# Editing a minibinder against ribonuclease P protein component 2

The target is ribonuclease P protein component 2 from a Thermoprotei archaeon.

Target sequence: MKRIRWRYMVFEIISQEELDIDKNALSEALVRSIKELWGLRGLMETSARLVYYDKMMKRGLIRCKHRYLHIVRSSLASIRELDGVKVIIRVIKVTGTRKRALELLRSYSEVA

Starting binder: MRRREREKLEREIKWLEFNIEDFREVLSGFKGLGPRVKKIFEDFLKEAEELYKERKEKLKKAS

Predicted complex (target, then binder):
Amino acid sequence: MKRIRWRYMVFEIISQEELDIDKNALSEALVRSIKELWGLRGLMETSARLVYYDKMMKRGLIRCKHRYLHIVRSSLASIRELDGVKVIIRVIKVTGTRKRALELLRSYSEVA
Amino acid sequence: MRRREREKLEREIKWLEFNIEDFREVLSGFKGLGPRVKKIFEDFLKEAEELYKERKEKLKKAS
């Protein structure tokens, strides 16, 4: 029996000016980027999901199937603007579990 | 060069460094991008590298 192997991307949004974006809007931007770059088939196969987002720190977690990490990683890199504001969605680390990803998120924010 | 102008230029250079790092990671870190996606990121990287060189040169001349 095959088990789905997940990957969790810990990310941070860097913006040139004040950015007020919520989880739903960010999720829509991710979905749109994947569809534009990789089509509906790429979106469906990837099973990408924004599973955590802290709006104040602009940091969060995206889950996808391990085989399709290249789809999500390239789609994040192609997002250059959110709500008219120039951004970089920086992938800090990739982990195999949600627990480890959340630990990294907490630890990284304490350095700031 | 004025302090505010220098600080803006340094921020732009840092921004471009992040872009370049990001695009290079996509291009070097994955097989299976395919020719279309690969070209998109090659073009992104070329643009970012050109802007980076221009900003670095401007900063160097002002020092």

All structures and binding effects described here are computed predictions, not laboratory measurements.

## The binder's loop and flanking helices

Problem: The binder's loop residue L33 rests on target W38, and I40 in helix 2 grazes target L37. How do L33I and I40Y look for binding?

Solution: Poor; predicted binding deteriorates sharply, and the starting design remains the running best. I33 adds target H70, and Y40 lies against target L37 and S78. These added contacts do not explain the loss.

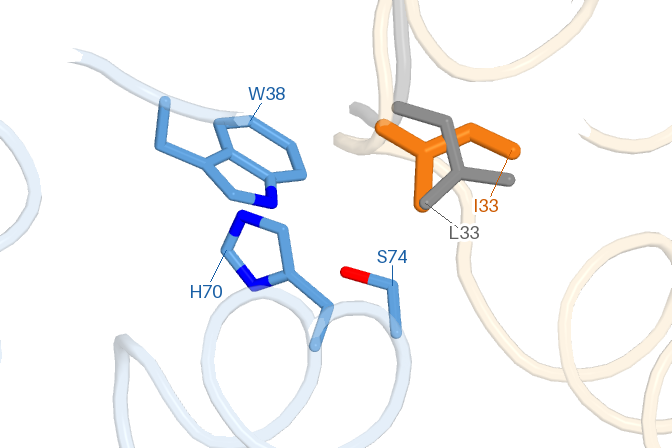
L33I beside target W38, H70 and S74, with the old side chain gray, the new one orange and target residues blue. These views use one predicted model apiece and draw its polar contacts as dashes; the text follows the consensus of the predictions, so the two can differ.

Problem: In helix 1, binder W15 covers target I14, S15, Q16, K86, V87 and I88, while loop residue G32 skims target W38 and H70. Is W15F with G32L affinity-enhancing, affinity-reducing or affinity-neutral?

Solution: Affinity-enhancing in the prediction, so both edits carry forward. F15 keeps all those partners except S15, and L32 settles against target H70, though binder F18 leaves target I88. A smaller ring may suffice while leucine adds buried surface, but neither edit can be credited alone.

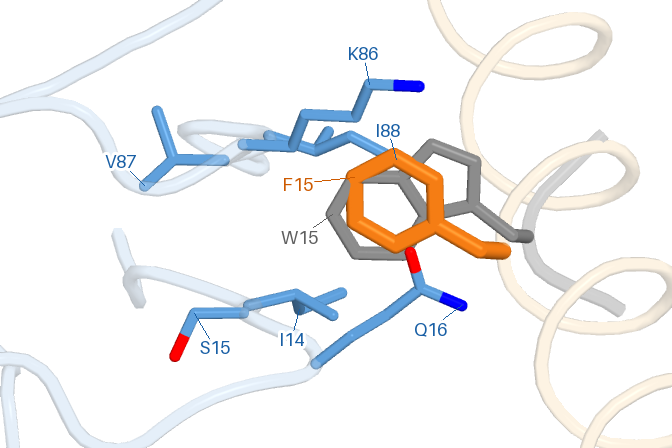
W15F among target I14, S15, Q16, K86, V87 and I88.

Problem: Binder F18 in helix 1 touches target I14 and R90, and F44 in helix 2 touches target S78. Do F18I and F44Y bring about stronger binding than that of the running best?

Solution: Yes, stronger binding is predicted, and both edits join the running best. I18 contacts target I14 and I88, while Y44 keeps S78 and adds target R80. Binder D22 loses target A77. Isoleucine may nest better among the nonpolar strand residues, or tyrosine's hydroxyl may suit its polar neighbours.

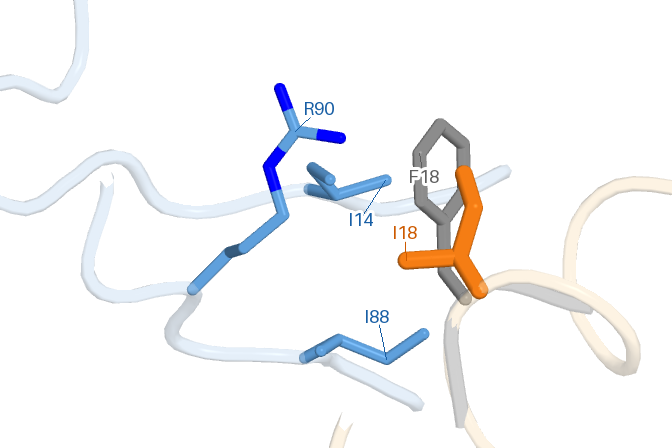
F18I beside target I14, I88 and R90.

## The target's strands and nearby surfaces

Problem: Binder I18 sits on target I14 and I88, and V37 in helix 2 sits on target L37 and W38. Would you expect I18K and V37W to loosen the binder's hold?

Solution: Yes, the modelled hold loosens greatly, and the variant is dropped. It cannot be placed reliably, so its contacts are unknown. Charge on one nonpolar patch and bulk on another could each be responsible.

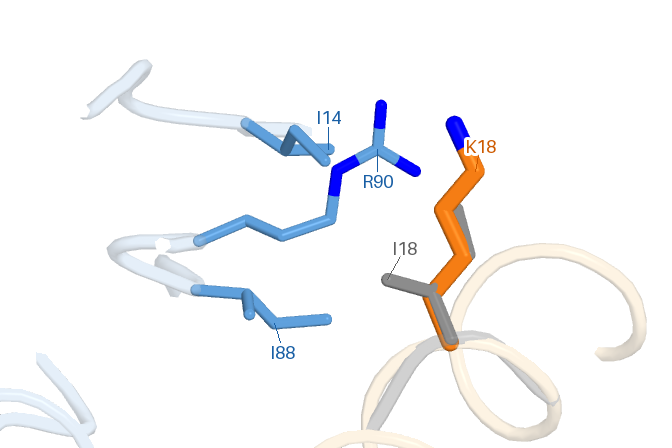
I18K, laid onto the earlier design's pose, near target I14, I88 and R90.

Problem: Binder F15 spans target I14, Q16, K86, V87 and I88, and E47 in helix 2 forms a salt bridge with target R80. How do F15M and E47Q look for binding?

Solution: Poor; computed binding deteriorates, and neither edit stays. M15 retains only Q16 and I88, and Q47 hardly reaches R80. Losing the ring's broad face, the charge pair or both probably accounts for this.

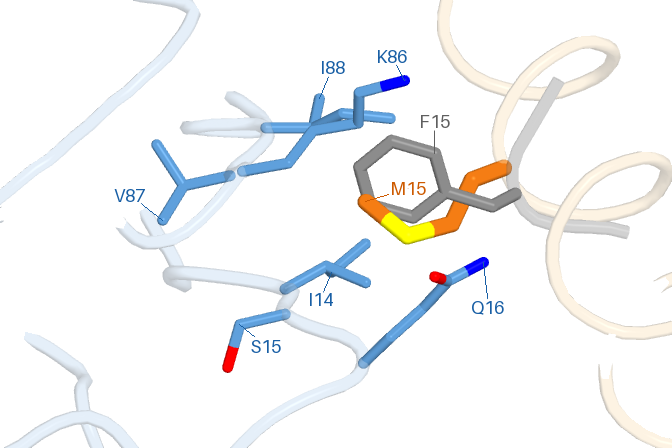
F15M among target I14, S15, Q16, K86, V87 and I88.

Problem: In helix 1, binder E12 brushes target Q16, beside the patch that F15 covers. Categorise E12Q with F15R: affinity-enhancing, affinity-reducing or affinity-neutral?

Solution: Strongly affinity-reducing by prediction, so the running best stands. Q12 still only brushes Q16, R15 keeps just target K86 and I88, and binder F41 loses target S78. A positive charge likely suits this largely nonpolar patch badly, especially beside a lysine.

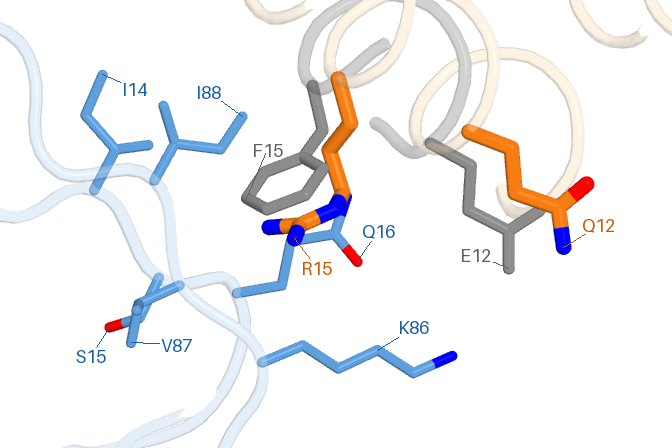
F15R and E12Q near target I14, S15, Q16, K86, V87 and I88.

## Along the target's helices

Problem: Binder V26 in helix 1 meets target R73 and S74, and F41 in helix 2 meets target S74, A77 and S78. Do V26I and F41M bring about stronger binding?

Solution: No; predicted binding roughly matches the running best, which is retained. I26 keeps both partners, while M41 keeps only S74. Elsewhere, binder F23 settles on target A77 and binder Y44 hydrogen-bonds to target S78, perhaps compensating.

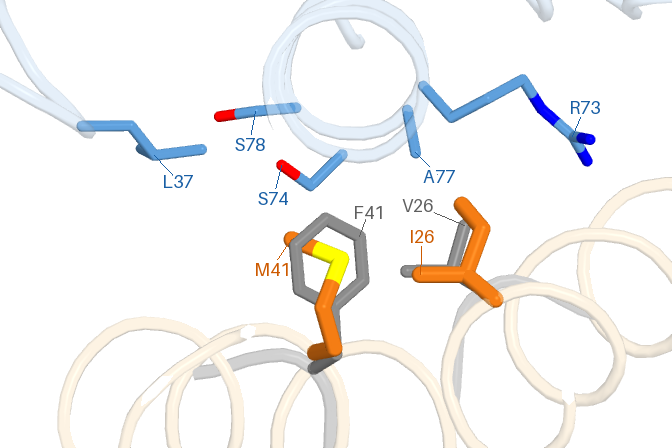
F41M and V26I beside target L37, R73, S74, A77 and S78.

Problem: Binder E12 lightly touches target Q16, and loop residue L32 leans on target H70. Would you expect E12H and L32N to loosen the hold?

Solution: No, the modelled hold is essentially unchanged, and the edits are not adopted. H12 stays peripheral, while N32 keeps the H70 contact and adds a hydrogen bond to it. This histidine appears to accept either a polar or a nonpolar neighbour.

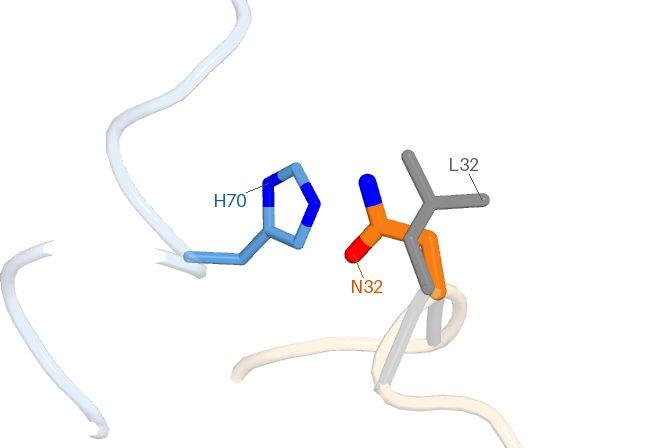
L32N beside target H70.

Problem: In the binder's loop, F30 lies across target L69, H70 and R73, and L32 also touches H70. How do F30L and L32I look for binding?

Solution: Poor; binding is predicted to deteriorate, so both are discarded. I32 keeps H70, but L30 makes no lasting contact, and binder D22 and V26 both lose target R73. The ring may supply reach that leucine lacks and steady the neighbouring contacts.

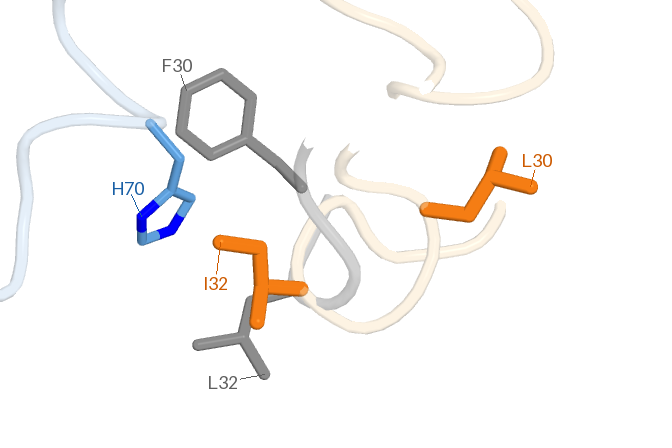
F30L and L32I near target H70, with the old binder laid onto the new pose.

Problem: Binder F30 covers target L69, H70 and R73, while binder V37 meets target L37 and W38. Is F30L with V37E affinity-enhancing, affinity-reducing or affinity-neutral?

Solution: Markedly affinity-reducing in the model, and the variant is set aside. L30 again disengages, E37 keeps only W38, and binder V26 loses R73. The drop exceeds that of the previous variant, suggesting an extra cost for putting a carboxylate against nonpolar side chains.

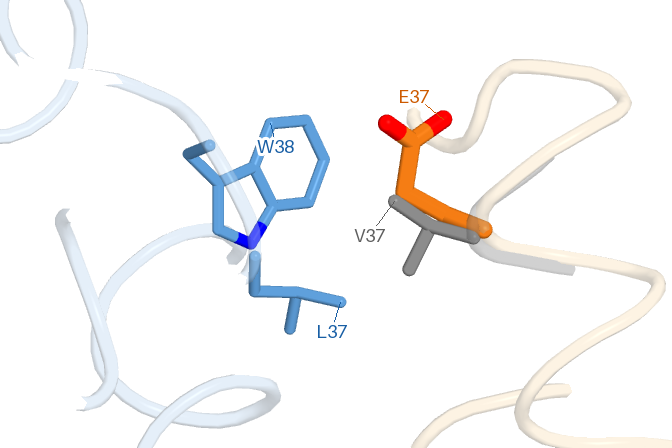
V37E beside target L37 and W38.

Problem: Binder V26 rests against target R73 and S74, and binder V37 against target L37 and W38. Do V26E and V37L give stronger binding than the running best?

Solution: No, predicted binding weakens greatly, and both valines stay. The new leucine keeps both partners, but E26 touches target A77 instead of pairing with R73. Binder D22 loses its R73 salt bridge and F30 loses target L69, although binder E21 gains a bridge to target R90. Burying a charge at position 26 may shift helix 1.

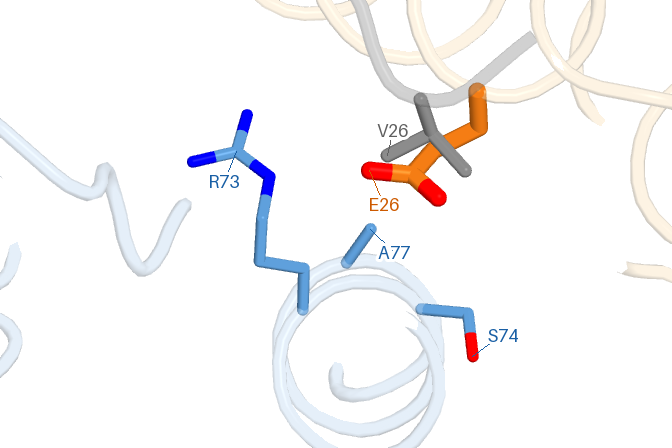
V26E near target R73, S74 and A77.

## The rim and core of the interface

Problem: Binder F15 covers the patch around target I14 and I88, and R36 in helix 2 hydrogen-bonds to the backbone of target L37. Would you expect F15L and R36Q to loosen the hold?

Solution: Yes, the computed hold loosens substantially, so neither is kept. L15 touches only target Q16 and I88, Q36 finds no stable partner, and binder R11 loses its backbone hydrogen bond to Q16. Like methionine, leucine seems a poor substitute for the ring, though the lost hydrogen bonds may also matter.

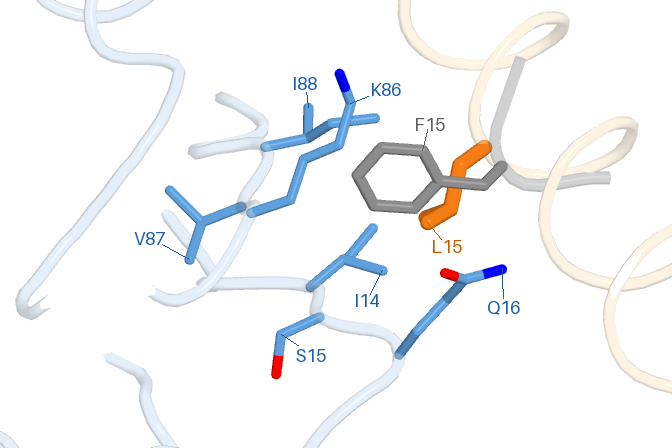
F15L among target I14, S15, Q16, K86, V87 and I88.

Problem: In helix 1, binder E12 skims target Q16, and D22 forms a salt bridge with target R73. How do E12F and D22E look for binding?

Solution: Poor; modelled binding deteriorates, leaving the running best in place. F12 lies against Q16, and E22 keeps the bridge while reaching target R90, but binder V26 loses R73. The longer acid may reposition that arginine, though the contacts offer no clear explanation.

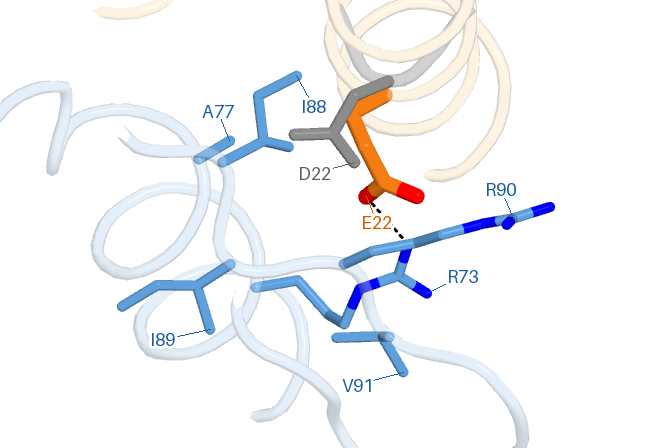
D22E near target R73, A77, I88, I89, R90 and V91.

Problem: The binder's loop places L32 on target H70 and L33 on target W38. Categorise L32M with L33F: affinity-enhancing, affinity-reducing or affinity-neutral?

Solution: The prediction is affinity-reducing, so both leucines remain. F33 touches both W38 and H70, but M32 has no persistent contact and binder V26 loses target R73. The larger ring may displace its neighbour from H70.

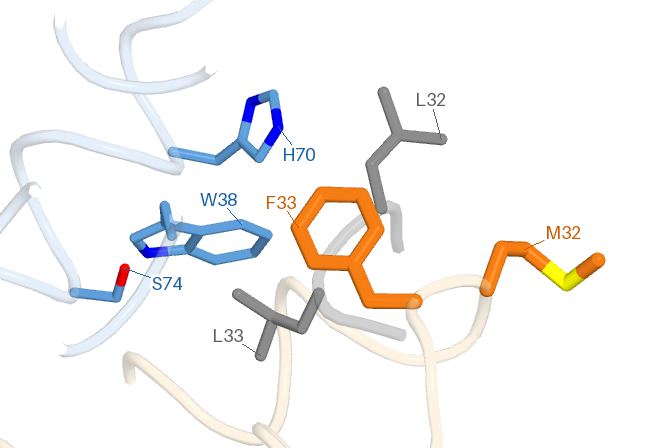
L33F and L32M beside target W38, H70 and S74.

Problem: Binder F23 in helix 1 only grazes target A77 and R80, while binder V37 sits on target L37 and W38. Do F23N and V37A bring about stronger binding?

Solution: No, binding is predicted to weaken sharply, and the variant is dropped. N23 has no regular partner, and A37 scarcely reaches its patch. Binder R11, V26 and F30 lose contacts with target Q16, R73 and L69, respectively. Alanine probably leaves a gap, and F23 may support the binder's own fold.

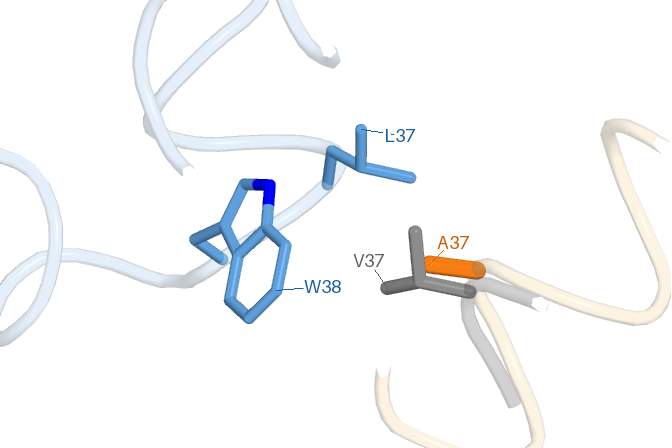
V37A beside target L37 and W38.

Problem: Binder F23 lies at the fringe of target A77 and R80, and binder E47 pairs with that arginine's charge. Would you expect F23S and E47W to loosen the hold?

Solution: Yes, the predicted hold loosens greatly, and neither edit carries forward. S23 only brushes R80, and W47 makes no lasting contact. Binder F41 and Y44 both leave target S78, although F15 gains target S15. The missing salt bridge, weaker support for helix 2 or both may be responsible.

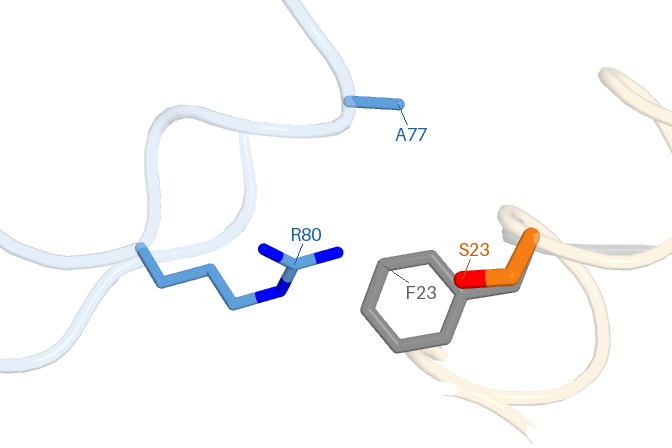
F23S near target A77 and R80.

## What the target wants from a binder

The best design overall carries W15F, F18I, G32L and F44Y, and is predicted to bind far better than the start, with a confidently modelled interface.

Final binder: MRRREREKLEREIKFLEINIEDFREVLSGFKLLGPRVKKIFEDYLKEAEELYKERKEKLKKAS

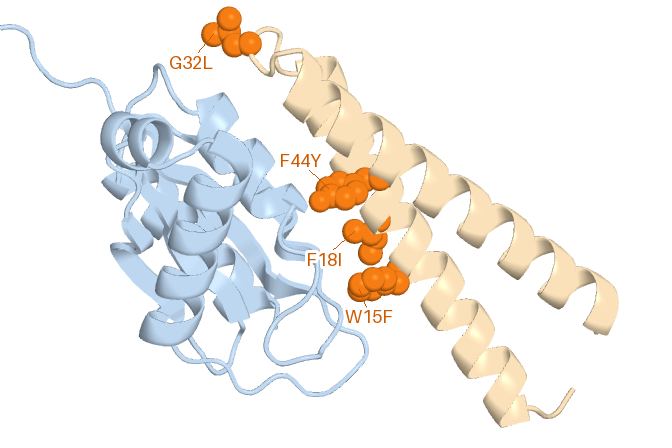
The final complex, with the target pale blue, the binder pale orange and side chains that differ from the start as orange spheres.

On the target's strands around I14 and I88, the predictions favor an aromatic ring at binder position 15, with phenylalanine there and isoleucine at 18 in the best combination. Along the target's helices, they favor binder F30, leucine at 33 and compact nonpolar side chains at 26 and 37. Binder F41 and Y44 cover the area around target S78. Positions 32 and 41 allow some latitude, accepting asparagine and methionine, respectively.

Around this core, the favored design sets binder D22 and E25 against target R73, binder E47 against target R80, and binder R36 against the backbone of target L37.

The predictions argue against charges at binder positions 15, 18, 26 and 37, removing the rings at 15, 23 or 30, and resizing V37. Because the edits come in pairs, each single-position preference is an inference.